# Mutating a nanobody against a Streptomyces acyl carrier protein

The target was an acyl carrier protein from Streptomyces, one of a family of small proteins that carry growing fatty acid and polyketide chains. Its site was a largely helical hydrophobic patch with charged edges.

Target sequence: MTTVLDRVTQILVSHLGVDEGQVTPDTGFKELGMDSLDLVEIIIRFEEEFASEADSGDEFEITDDQARKITTVDDAVTYLKSRGIQDR

Starting nanobody (VHH) sequence: QVQLQESGGGLVQTGGSLRLSCKASGRLFVFYDMAWSRQAPGKQREFVASINWLDDSTYYSGSVKGRFTVSRDNAKETVYLQMNDLKPEDSAVYYCAAALSDDLVYSNDQLAYWGRGTQVTVSS

Computed backbone of the complex, before any changes:
């Protein structure tokens, strides 16, 4: 079973080069040292990773308002699940 | 990434006011620091003002501080420069610019994306 949390975690690990143990649901993106470029790239990576599973189909986009609310790992997981994305 | 288009330039008398707009197109405008710079004929491009993406904090060059105000409207994907008490030395092409960085933006070297510019002419 691969959870949405696991997939979000791997995206962050791959992008930032951090240890998997540094990434918990409560971990803030700023606490991981992400700047605004990192945030933009991570949002795009979430769209790419989850597009085929989202309730909007091929037009899965995270809006500016939604992106500003995603500040922790758990925020990302909760938002993705709210769009119909499920644990595998 | 982001493309920028300025508007609102024109001819104005000394002491007058003008508001410039810069419309951004692209994704995730809310994460960009935005700035204004200007270039008068025969001079180097001069940094004017910036506004931070996270908290809307602002920075102004000494030549415009107290007269110019930068602001942004994320819903309209637009940044503004309100210019009051205009002087002939404010005449220039004004450029909108943007960066993806958490650093304080105070210099043209920090800016990655540029508009085509809009002319402001302040007559005596």

All structures and binding effects here are computed predictions, so experiments might show something different. Residues are numbered sequentially along each chain, without an antibody numbering scheme.

In the starting model, binder residues L28 and F31 of CDR1, W53 of CDR2 and L100 of CDR3 covered the patch, which included target L37, L39, V40 and I43. Around it lay target K30, D35, S36, E47, E61, D64 and R68. Each mutant was compared with its parent, the best design up to that point.

## F29H

Were the binder to take on F29H in CDR1, the predicted result would be a large loss of binding. F29 had hydrogen-bonded to target D64 through its backbone, and the mutant could not be placed reliably on the target. Histidine has the same backbone atoms, so that bond alone did not explain the loss. The phenyl ring may have supported the loop's shape.

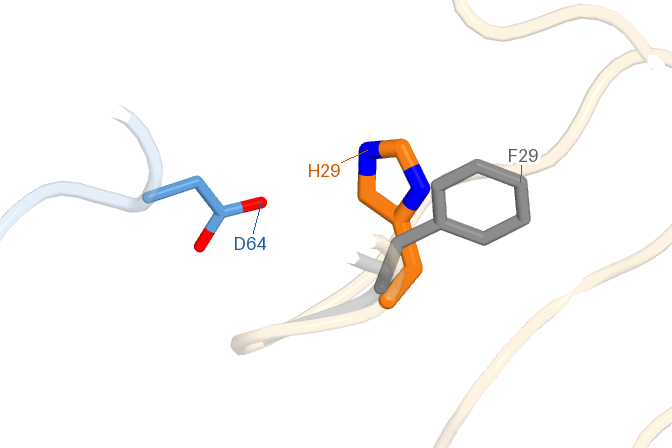
F29H beside target D64, with the old side chain in gray, the new one in orange and the target in blue. The close-ups each come from a single predicted structure, whose polar contacts are dashed; the text counts only contacts that most of the models share.

## A99V

A99V, in CDR3, weakened predicted binding. A99 had no lasting contact with the target, and the mutant's binding position was uncertain. Any effect of the larger, branched side chain was probably indirect, and alanine stayed.

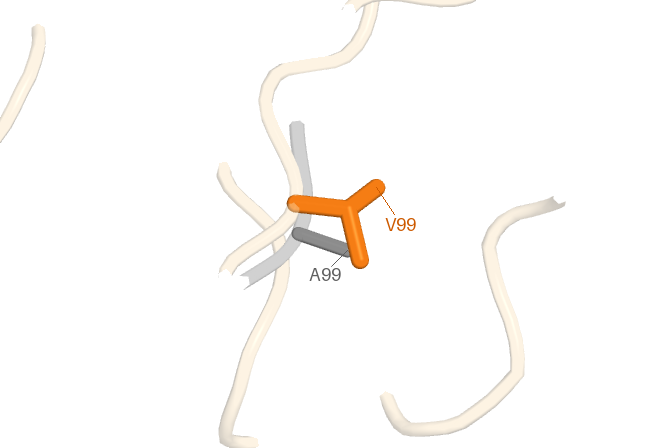
A99V, with no target residue near enough to show.

## F31I/W53P/D102Y

F31I/W53P/D102Y rendered the binder far less potent at binding in the model. F31 had rested against target L39, V40 and A67, W53 against S36 and L39, and D102 of CDR3 had formed a salt bridge with target K30. No dependable complex emerged, and with all three CDRs altered, no single mutation could be blamed.

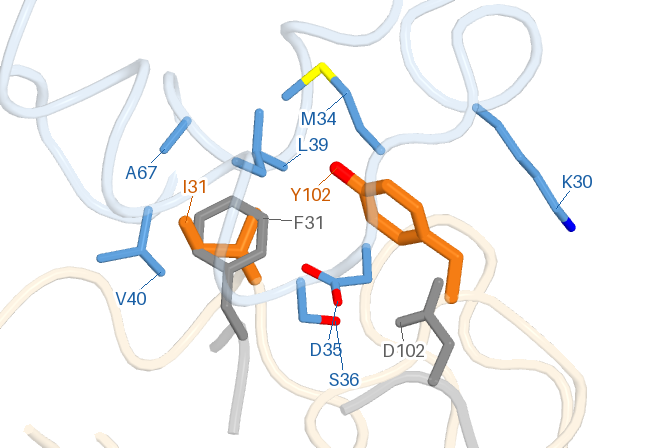
F31I and D102Y among target K30, D35, S36, L39, V40 and A67.

## L100F

With L100F, the expected result was a loss of binding. Phenylalanine touched target S36, L37 and V40 just as leucine had, but binder D102 lost its hydrogen bond to the target S36 backbone. The bulkier ring may have nudged CDR3, showing why a mutation's neighbors also deserve inspection.

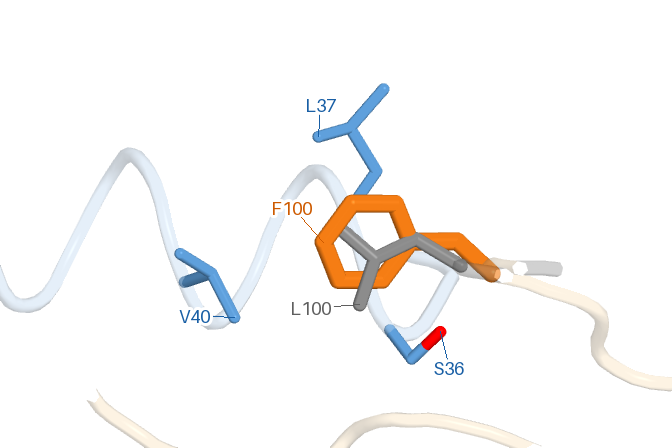
L100F against target S36, L37 and V40.

## F31L

F31L greatly weakened computed binding. The parent's ring had covered target L39, V40 and A67 while its backbone bonded to S36, but the mutant found no convincing placement. Leucine is also hydrophobic, which suggested that the ring's size or flat shape mattered.

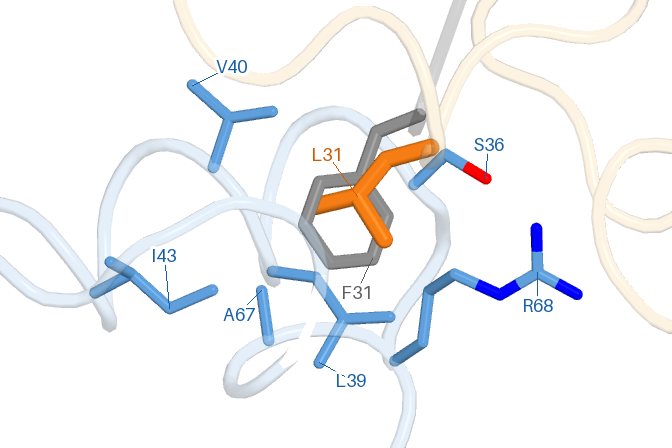
F31L with target S36, L39, V40, I43, A67 and R68.

## R27Y

R27Y, in CDR1, was predicted to make the binder much less potent at binding. Arginine had formed salt bridges with target E47 and E61 and a hydrogen bond to the I62 backbone. With tyrosine the complex was poorly defined, plausibly because a neutral ring could not replace a positive charge at this acidic edge.

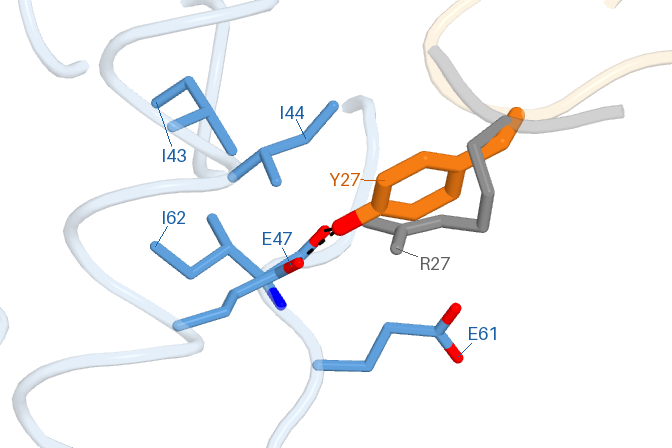
R27Y near target E47, E61 and I62.

## W53F

Were the binder to adopt W53F, the modelled result would be a steep loss of binding. W53 had lain against target S36 and L39, its backbone bonded to R68, whereas the mutant had no trustworthy orientation. The smaller ring perhaps filled this space less well. The starting design remained the parent.

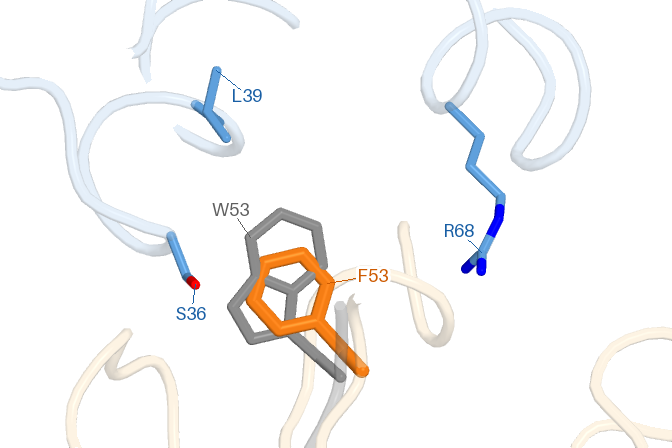
W53F alongside target S36, L39 and R68.

## L54D/S101N/D109S

L54D/S101N/D109S improved predicted binding. In CDR2, L54 had only grazed target R68, whereas D54 formed a salt bridge with target K30 and a backbone hydrogen bond to R68. In CDR3, N101 kept serine's backbone bond to target S36, and position 109 had no persistent contact before or after.

An acid beside basic target residues was the most visible explanation, although L54D was never tested alone. All three mutations were carried forward.

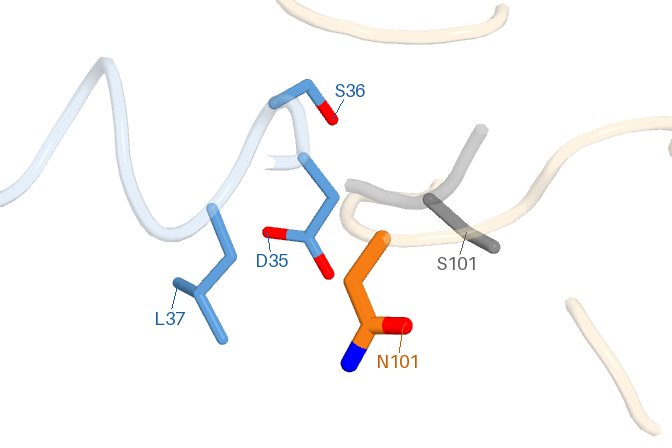
S101N next to target D35, S36 and L37.

## A99V on the L54D/S101N/D109S parent

A99V rendered this parent more potent at binding in the model, and was kept. Valine, like alanine, made no regular target contact, but binder W53 now also leaned on target R68. The same mutation had been unfavorable in the starting design, so its effect depended on the surrounding sequence, perhaps through the way the loops settled together.

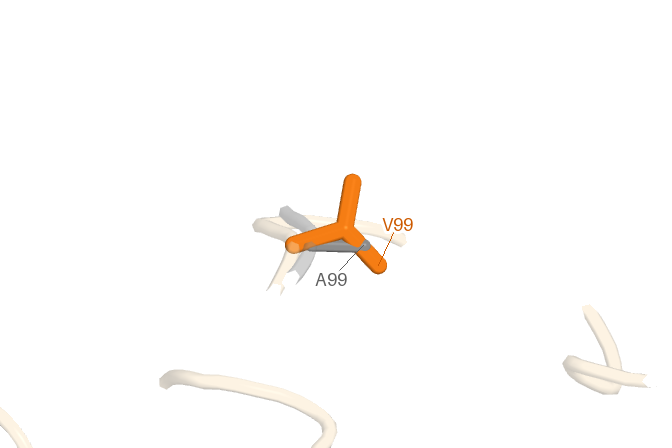
A99V in close-up, with no target residue within drawing range.

## D54S/L100R/N101F

For D54S/L100R/N101F, the computed result was a large loss of binding. In this parent, D54 had salt bridges to target K30 and R68, L100 sat on S36, L37 and V40, and the N101 backbone bonded to S36. The mutant could not be positioned with any certainty. Removing the acid or putting a charge on the hydrophobic patch could each have hurt, but the effects were not separated.

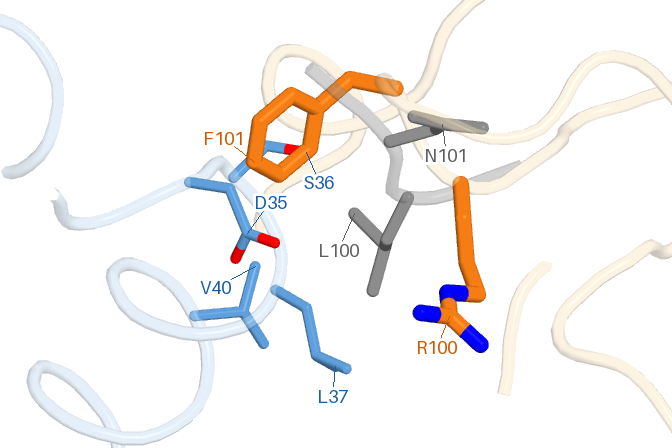
L100R and N101F, overlaid on the parent's pose, with target D35, S36, L37 and V40.

## D33N

D33N, in CDR1, improved modelled binding and joined the parent. Neither side chain consistently reached the target, but binder D102 regained its hydrogen bond to the target S36 backbone, which had lapsed along the way. Removing a negative charge may have helped near an acidic target, or subtly adjusted the loops.

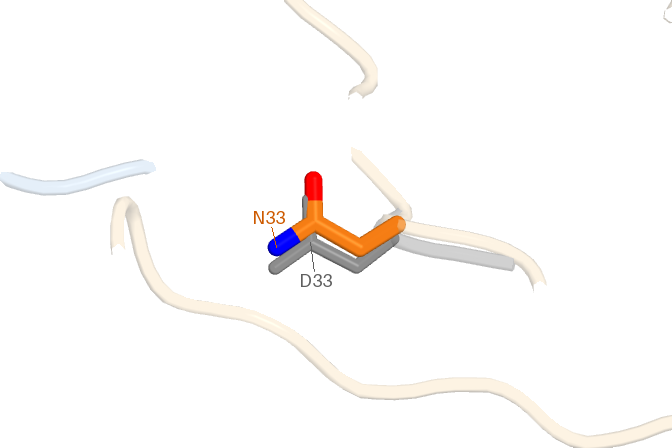
D33N, with no target residue close enough to appear.

## F31W/L100T/D102K

F31W/L100T/D102K left the binder far less potent in predicted binding. F31 and L100 had covered the hydrophobic patch, while D102 touched target D35 and bonded to the S36 backbone. The mutant gave no reliable complex. A larger ring, a smaller and more polar side chain and a charge reversal arrived together, so their shares were unknown.

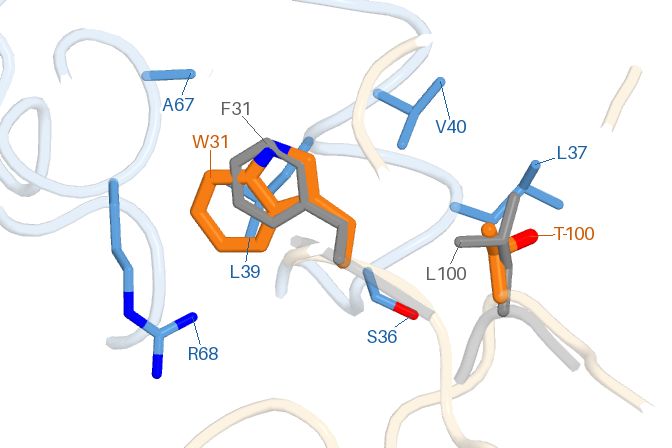
F31W and L100T facing target S36, L37, L39, V40, A67 and R68.

## L100S

Were the binder to take on L100S, a major loss of binding would be expected. Leucine had spanned target S36, L37 and V40, but serine reached only L37. Binder W53 also lost its packing against target L39 and R68, and D54 its salt bridge to K30. Leucine's nonpolar bulk apparently helped seat the interface well beyond CDR3.

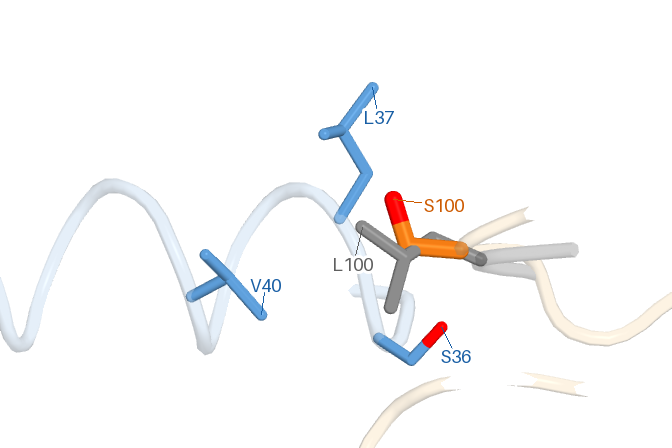
L100S beside target S36, L37 and V40.

## L100D

L100D sharply weakened predicted binding. Where leucine had fitted against target S36, L37 and V40, aspartate left the binding arrangement unresolved. Burying a carboxylate against nonpolar side chains is costly, and together with the phenylalanine and serine mutants, this suggested a preference for a medium-sized hydrophobic residue.

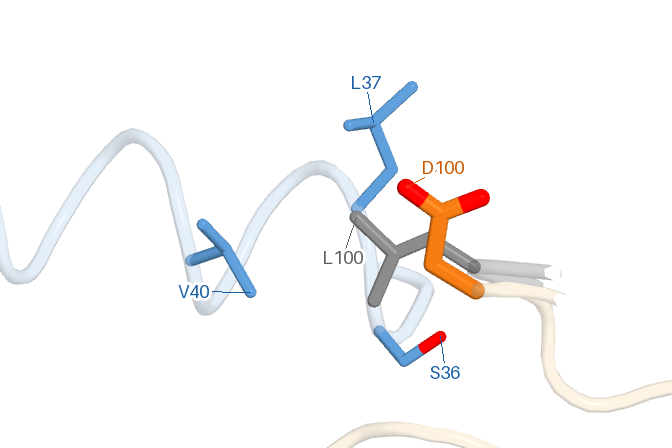
L100D with target S36, L37 and V40.

## V105I

V105I, in CDR3, made the binder more potent in computed binding and was carried forward. Neither valine nor isoleucine held a stable contact with the target, so the contacts did not explain the gain.

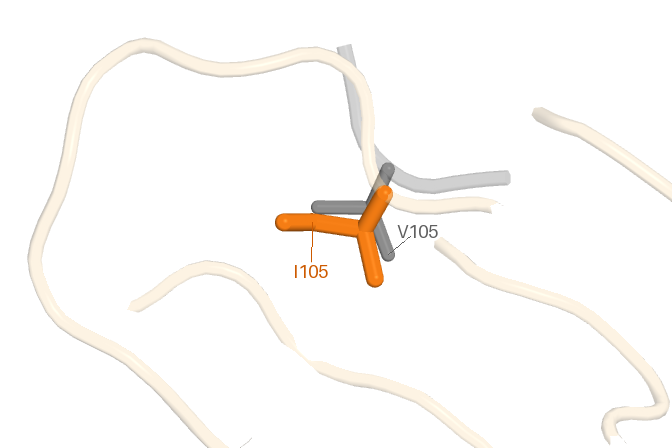
V105I, with no target residue near enough to draw.

## D102R

With D102R, the predicted result was a large loss of binding. Arginine still touched target D35 but lacked aspartate's hydrogen bond to the S36 backbone, and binder F31 lost a contact with target R68. No salt bridge to D35 appeared despite the opposite charges. A short carboxylate can accept a hydrogen bond from a backbone amide, a role that arginine presumably could not fill.

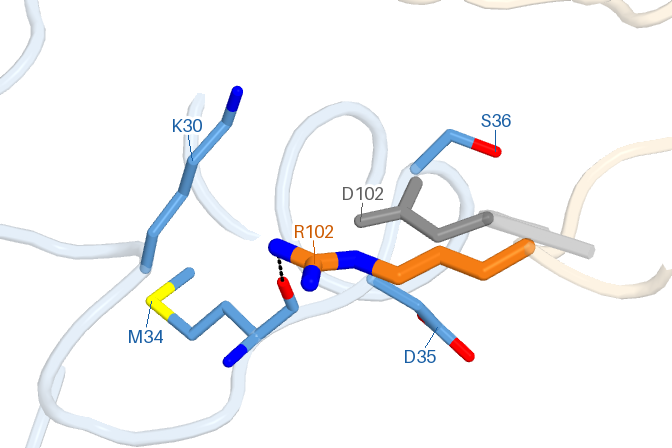
D102R near target K30, M34, D35 and S36.

## F29L

F29L greatly weakened modelled binding and was not kept. The backbone bond to target D64 gave way to a glancing contact. Binder F31 lost its backbone bond to target S36 and W53 its packing on R68, although D102 gained a hydrogen bond to S36. Since both histidine and leucine fared poorly, a large nonpolar ring may have been needed to organize CDR1.

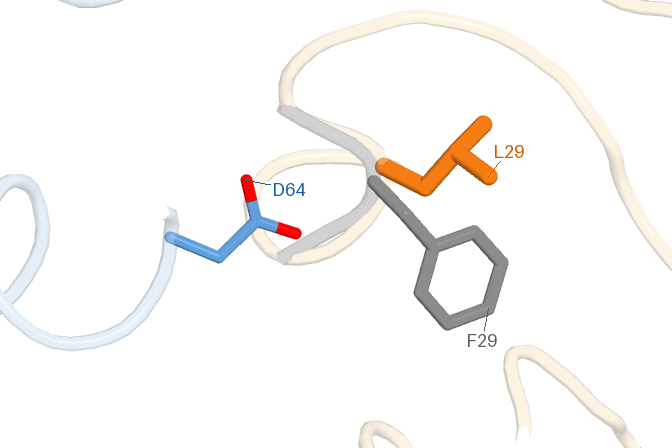
F29L next to target D64.

## The resulting design

The best design overall carried D33N/L54D/A99V/S101N/V105I/D109S. It was predicted to bind far better than the starting nanobody, and its interface was modelled with confidence.

Final sequence: QVQLQESGGGLVQTGGSLRLSCKASGRLFVFYNMAWSRQAPGKQREFVASINWDDDSTYYSGSVKGRFTVSRDNAKETVYLQMNDLKPEDSAVYYCAAVLNDDLIYSNSQLAYWGRGTQVTVSS

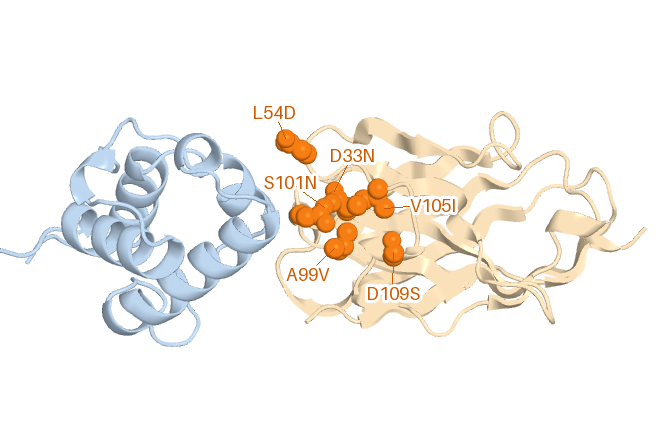
The whole final complex, with the target in pale blue, the binder in pale orange and the side chains changed from the start as orange spheres.

## What this target wants from a binder

The predictions favored keeping the binder's hydrophobic center: phenylalanine at 31, tryptophan at 53 and leucine at 100, over target S36, L37, L39 and V40. They also favored phenylalanine at 29, probably for loop support. Binder L28 and V30 added packing but were never varied.

At the rim, the models preferred a positive binder R27 facing target E47 and E61, and a short hydrogen-bond acceptor, D102, at the target S36 backbone. An acid at binder position 54 complemented target K30, though its benefit was seen only in combination. Further predicted gains came from binder N33, V99 and I105, which lay outside the direct contacts, with V99 helping only after other changes.

The predictions argued against polar or charged residues at binder position 100, removing the charge at 27 and reversing it at 102. Even conservative swaps at 29, 31, 53 and 100 reduced predicted binding, so the favored approach was to preserve those shapes and explore the positions around them.